Client: My target is the bacterial protein YeaZ: MIVLCLDTSMQYLVLGLMNEKQVLAKVQKEIPKRQSEEVFVELNHLLDMANLEVNDIEAVVVTNGPGSYTGVRIALTIAKVLASLRKIPFYTVSSLQLLAGKNSGQVILDARGKRVYTAIYEQGNLIGEETIQPIDQLNREIKLIGDVHLINQEKSTLDLVQHFYDLKDKWILQEDVDHVKPNYLKANEAYLIK

My starting design is a 94-residue minibinder: MFPKKAFKILESLAKQGGGAKEILRELFREFLREYFPEDDDDDDDDDFEAFVIIMAEFLAFLFSRAPKKFTTSDVEEDLFEAFEKFFKAFRQFR

Predicted structure:
């Protein structure tokens, strides 16, 4: 089963193609200024690298947030429309879960305004809830994953397509594609004012 | 409802290539303005423009990857469904 994975919710444009056994092709690059256009340039590139066509895609997995307001909507809209047109399974995974992969630690993702989206994972299992916390209240004594540069730690590049692949047992099948919405963790008005 | 004439125009423009994308964007921009008037106090112009671009680029992407013989009523039905799904998604994100 060939799966397309997409994430545009964070600082990277992430596109991947995979089957049951391996990642077939991947793109992960810093989000360009014209993300809405670049997604399709890179999607064409991804399909060419794998020597696949749109009709070969048999499922889609996409992050539904939290993350950049516009960014979450880009990948989610593309994935919803593609799944509806192709009549293929539609899966979601949280952006924080994607950052964690199957690792243990506290994931942090820049939420602007000196805050982070955050969640604690134990071998990829969510402990408690996804929340928003002030950066200055973070416990720096535990392993932090993601936007660790916000606390002056050196940020390593995560292989997010590999994380999508590792998380196959955590993908959430969405049977009602039309009603899937972004997970903002903030009120919509708070997003738009900022 | 999306007019069937608009589908035929979009199909023809998508087959013509690069310059057609700007015409698609303008067509979608005007169409979305008609269906979603600018009375949304919290909407960002960047969000509206991003959605117009996504819609136009996605349709152009589908046309560029469709087989040449893929030109029957099945194509028109798929594009019509895609457009309706884009509209539904756009309404949910506002």
């Amino acid at each position: 089963m060939i799966v397309l994975c997409l994430d545009t919710s964070m600082q990277y444009l992430v596109l991947g193609l995979m089957n049951e056994k391996q990642v077939l092709a991947k793109v992960q690059k810093e989000i360009p200024k014209r993300q809405s256009e670049e997604v399709f340039v890179e999607l064409n590139h991804l399909l060419d690298m794998a020597n696949l066509e749109v009709n070969d895609i048999e499922a889609v997995v996409v992050t539904n947030g939290p993350g950049s307001y516009t960014g979450v909507r880009i990948a989610l809209t593309i994935a919803k429309v593609l799944a509806s047109l192709r009549k293929i399974p539609f899966y979601t995974v949280s952006s924080l879960q994607l950052l964690a992969g199957k690792n243990s630690g506290q994931v942090i993702l820049d939420a602007r305004g000196k805050r982070v989206y955050t969640a604690i994972y134990e071998q990829g299992n969510l402990i408690g809830e996804e929340t928003i916390q002030p950066i200055d209240q973070l416990n720096r004594e535990i392993k932090l994953i993601g936007d660790v540069h916000l606390i002056n730690q050196e940020k390593s590049t995560l292989d997010l397509v590999q994380h999508f692949y590792d998380l196959k047992d955590k993908w959430i099948l969405q049977e009602d594609v039309d009603h899937v919405k972004p997970n903002y963790l903030k009120a919509n008005e708070a997003y738009l004012i900022k | 409802m999306f007019p069937k004439k608009a589908f035929k125009i979009l199909e023809s423009l998508a087959k013509q290539g690069g310059g057609a994308k700007e015409i698609l964007r303008e067509l979608f921009r005007e169409f979305l303005r008609e269906y979603f008037p600018e009375d949304d106090d919290d909407d960002d112009d960047d969000d509206f423009e991003a959605f117009v671009i996504i819609m136009a680029e996605f349709l152009a992407f589908l046309f560029s990857r469709a087989p040449k013989k893929f030109t029957t009523s099945d194509v028109e039905e798929d594009l019509f469904e895609a457009f309706e799904k884009f509209f539904k998604a756009f309404r949910q994100f506002r």

How does it sit?

Consultant: All structures and outcomes here come from a prediction model, so real binding may differ. The binder docks mainly through helices 3 and 4. On helix 3, I54, F58 and F61 cover a hydrophobic surface around target F40, while D47 and R65 form salt bridges. Helix 4 runs along target L85, V81 and T77, with binder F93 against target R73, L76 and P182.

Client: What does F93L do?

Consultant: Predicted affinity is essentially unchanged, so the starting design remains the incumbent. Leucine reaches the same target residues as phenylalanine and adds a backbone hydrogen bond to target Y184. The phenyl ring seems to offer no net advantage.

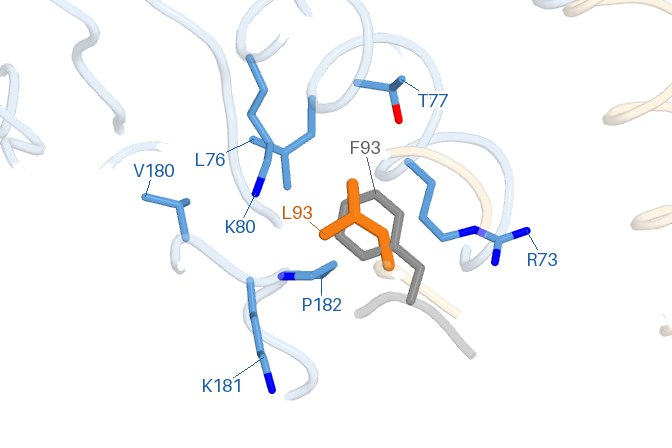
F93L near target R73, L76 and P182, with the old side chain gray, the new one orange and target residues blue. Throughout, dashed lines are the polar contacts of just the one model drawn; the text follows the consensus of the predictions, so the two can differ.

Client: And D42A+I54T+F93Q?

Consultant: Again predicted affinity holds level, and the incumbent stays. Binder position 42 has no lasting contact either way. T54 trades hydrophobic packing on target S36, F40 and I74 for a hydrogen bond to S36. Q93 leaves target R73 and L76 and lies against K181 and P182. Gains and losses could be cancelling.

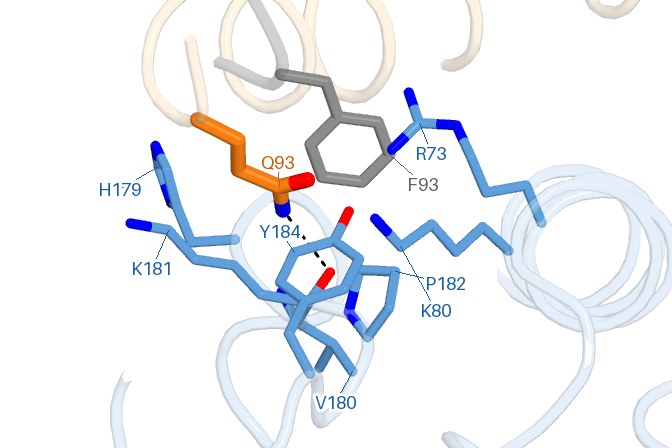
F93Q near target R73, K181 and P182, with the old binder laid onto the new pose.

Client: What about I54G, in helix 3?

Consultant: Predicted affinity decreases, and the variant is dropped. The model cannot place it reliably, so any explanation is tentative. Glycine removes the side chain that lay against target S36, F40 and I74, and may also loosen the helix.

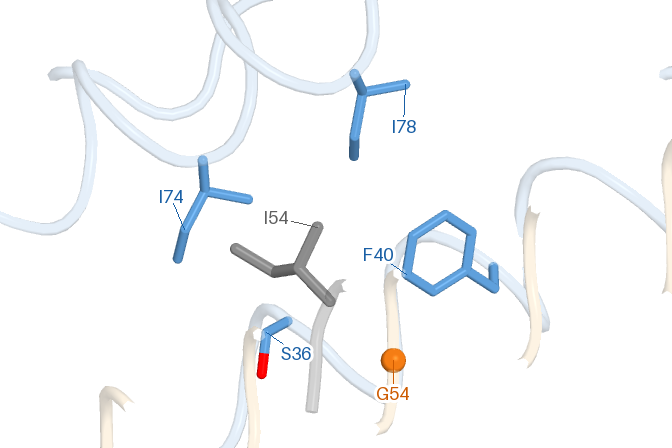
I54G beside target S36, F40, I74 and I78.

Client: How does F93W fare?

Consultant: It increases predicted affinity and becomes the incumbent. Tryptophan keeps contact with target R73, adds a backbone hydrogen bond to it, and rests on T77 instead of L76 and P182. Its broader ring plausibly suits the long arginine side chain and the neighboring helix surface.

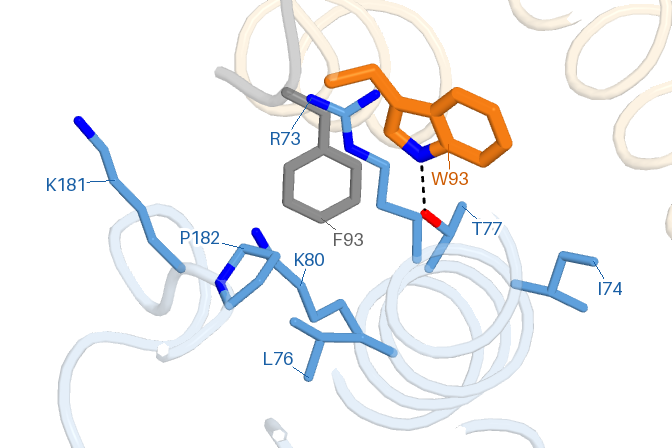
F93W among target R73, L76, T77 and P182.

Client: What happens with R25I, in helix 2?

Consultant: Predicted affinity decreases, so R25 stays. The arginine lies against target E37 and forms a salt bridge with it. Isoleucine makes no lasting contact, and binder I53 also loses E37. A branched hydrophobic residue may be a poor neighbor for that acid.

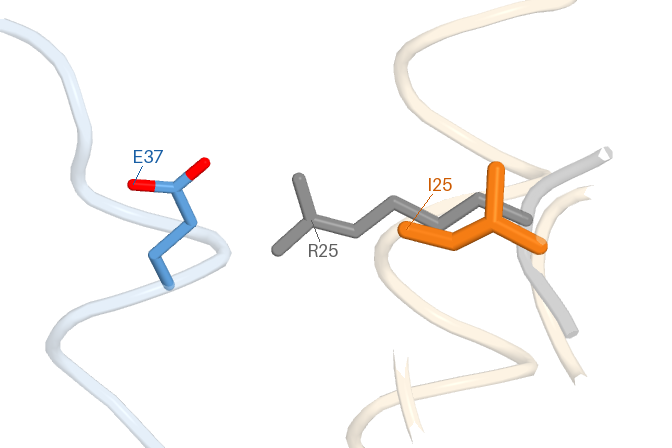
R25I opposite target E37.

Client: And R25H?

Consultant: There is no real change in predicted affinity, and the incumbent stands. Histidine only grazes target E37, so the salt bridge looks dispensable. Its loss alone therefore cannot explain the isoleucine result; polarity may matter more.

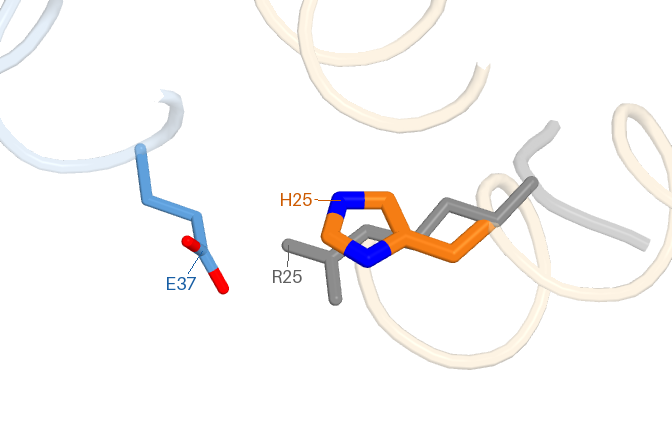
R25H opposite target E37.

Client: What does I53L+R65F+A89E give?

Consultant: A large decrease in predicted affinity, so none is kept. No reliable pose emerges. In the incumbent, binder R65 forms salt bridges with target D48 and E53 and hydrogen bonds with N44 and the L52 backbone, which phenylalanine cannot reproduce. However, E89 also puts charge near target T77 and V81, and L53 reshapes the side chain facing target S36 and E37, so the blame cannot be assigned.

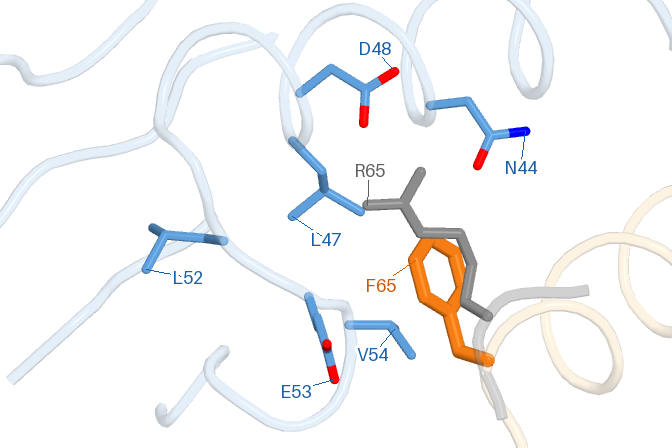
R65F near target N44, D48, L52 and E53.

Client: How about D47V+R65F+F86E?

Consultant: Predicted affinity decreases sharply here too, with no trustworthy pose, and the incumbent remains. Besides losing the R65 network, the binder gives up D47's salt bridge to target R73 and swaps the ring on target V81 for an acid. R65F is a suspect in both variants, but is never tested alone.

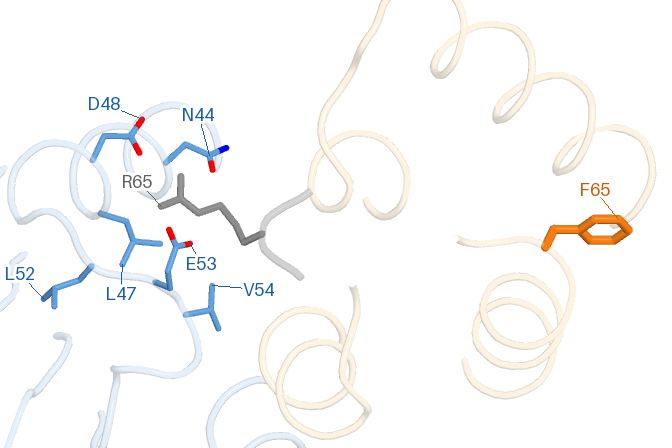
R65F near target N44, D48 and E53, with the variant laid onto the earlier design's pose.

Client: What about I53Y+E57Q+K85R?

Consultant: This combination decreases predicted affinity and is set aside. Binder Y53 still touches target S36 and E37. Q57 keeps target F40 but leaves E37, removing a like-charge pairing. R85 retains target V81 and S84 and adds a salt bridge to D178, while binder R25 loses its bridge to E37. These contacts do not clearly explain the decrease.

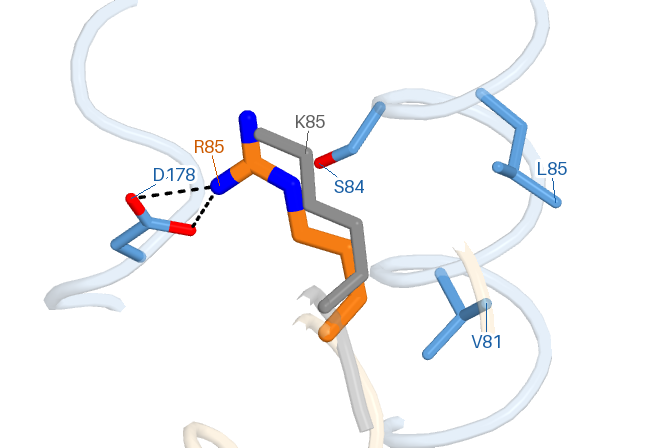
K85R near target V81, S84, L85 and D178.

Client: And D47L, in helix 3?

Consultant: Predicted affinity increases, making this the incumbent. The aspartate formed a salt bridge with target R73; leucine instead nestles against Y69, T70 and R73. Binder A50, I54 and L62 also gain contacts with target I74, T77 and L85, respectively. Covering the tyrosine ring and the arginine's aliphatic stem appears more valuable than pairing charges.

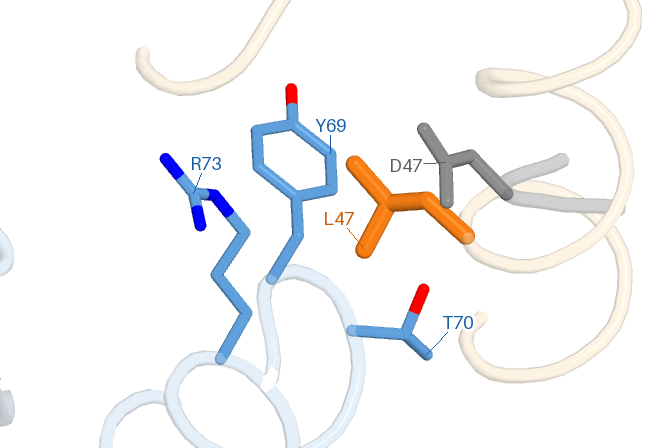
D47L against target Y69, T70 and R73.

Client: What does K85R do alone?

Consultant: On this incumbent it increases predicted affinity and is carried forward. Lysine touched target V81, S84 and L85, whereas arginine touches only V81 and S84, so the contacts leave the gain unexplained. A substitution from an unfavorable combination can still help in another setting.

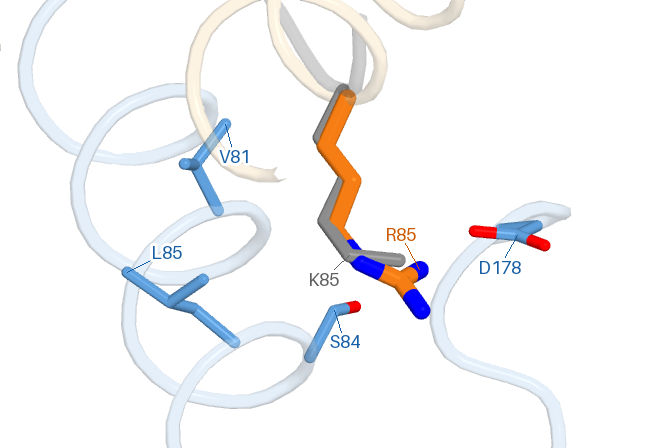
K85R beside target V81, S84 and L85.

Client: How does F51L+I54T+D78Y compare?

Consultant: Predicted affinity increases, and the incumbent takes all three. Binder L51 settles onto target T77, which phenylalanine only brushed. T54 gives up target I74 and T77 but keeps I78 and hydrogen bonds to S36, as does the backbone of binder A50. Y78 stays on target L85, losing the aspartate's salt bridge to target R86. Threonine may suit a site that is both polar and hydrophobic, but no single substitution can be credited.

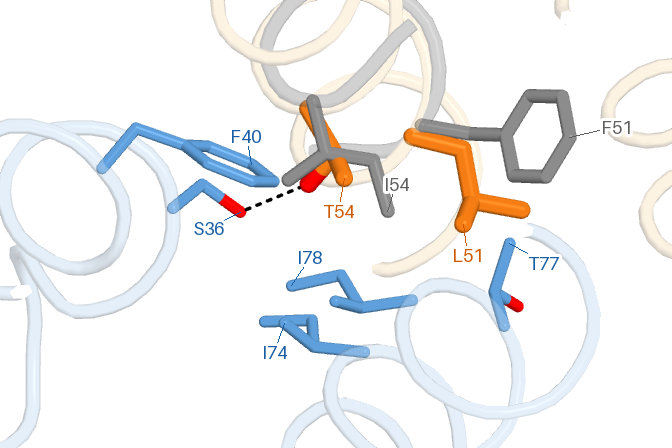
I54T and F51L near target S36, I74, T77 and I78.

Client: What about W93L?

Consultant: Predicted affinity decreases steeply, so W93 stays. In this incumbent, tryptophan lies against target R73, L76, K80 and P182 and hydrogen bonds to T77. Leucine keeps much of that packing but loses K80 and the bond to T77, and binder D43 and D44 let go of target Y69. Since leucine earlier matched phenylalanine, the indole's size and hydrogen-bond donor probably set tryptophan apart.

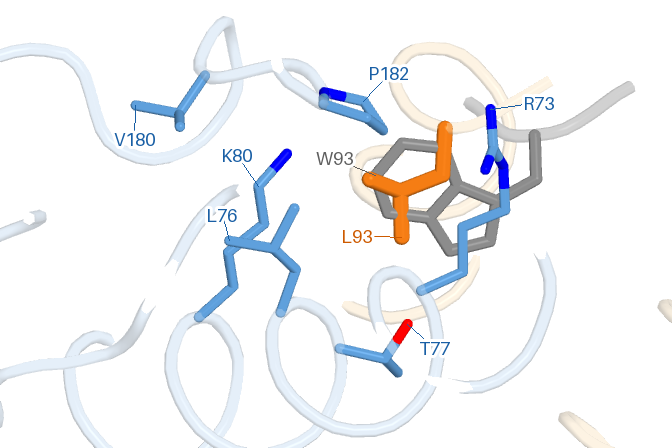
W93L among target R73, L76, T77, K80 and P182.

Client: And F58L+F86S+W93L?

Consultant: The decrease in predicted affinity is large, and the incumbent is kept. Binder L58 holds target F40 and V81 but no longer reaches I78 or L82. S86 scarcely meets target V81, where phenylalanine covered both V81 and T77. L93 again loses the hydrogen bond to target T77. Since W93L alone is so costly, the effect of removing the other rings is uncertain.

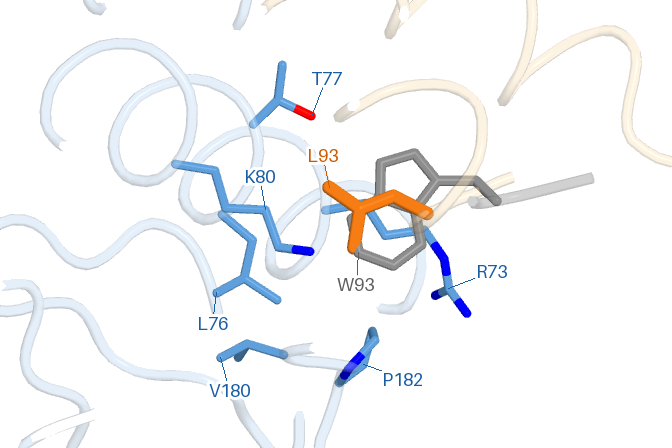
W93L near target L76, T77, K80 and P182.

Client: What does A56G+E57N+F86S do?

Consultant: It also decreases predicted affinity greatly and is discarded. Binder position 56 has no stable contact before or after, though glycine could weaken helix 3. N57 lies against target E37 and F40, which glutamate only skimmed. S86 loses target T77 and V81, although binder M55 now touches both. Losing the F86 ring is a plausible cause, but is not isolated.

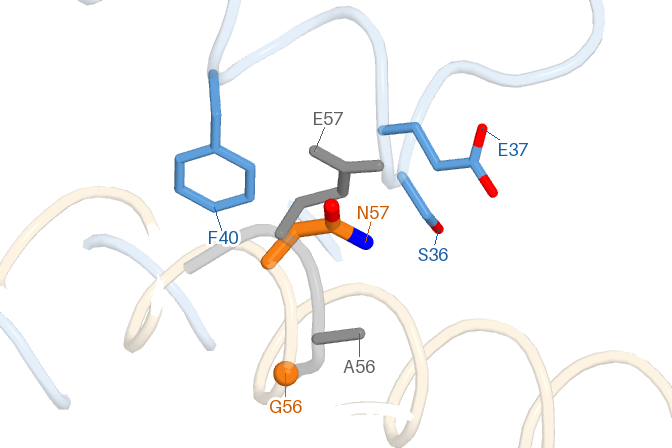
E57N and A56G near target S36, E37 and F40.

Client: Which design comes out best?

Consultant: The one carrying D47L+F51L+I54T+D78Y+K85R+F93W. Its interface is confidently modelled, and predicted affinity increases greatly over the start.

Its sequence is: MFPKKAFKILESLAKQGGGAKEILRELFREFLREYFPEDDDDDDDDLFEALVITMAEFLAFLFSRAPKKFTTSDVEEYLFEAFERFFKAFRQWR

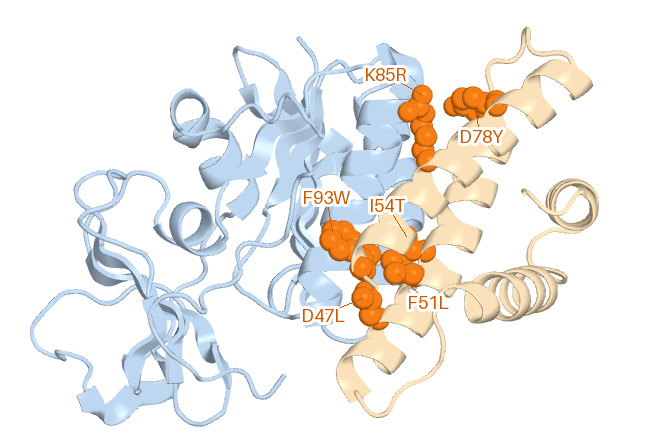
The final complex, with the target pale blue, the binder pale orange and side chains differing from the start as orange spheres.

Client: So what does this target want from a binder?

Consultant: The predictions favor broad hydrophobic coverage with well-placed polar contacts. The clearest binder preferences are tryptophan at 93, between target R73, T77 and P182; leucine at 47, against target Y69 and R73; and arginine at 85, for reasons unclear. L51, T54 and Y78 are favored as a group.

Binder F58, F61 and F86 cover the surface spanning target F40 and V81, while binder R65 pairs with target D48 and E53. These look worth keeping, although F61 is never varied and the others change only in combinations. The predictions argue against glycine at binder position 54, isoleucine at 25 and replacing W93 with leucine, and, less certainly, against phenylalanine at 65 or a polar residue at 86.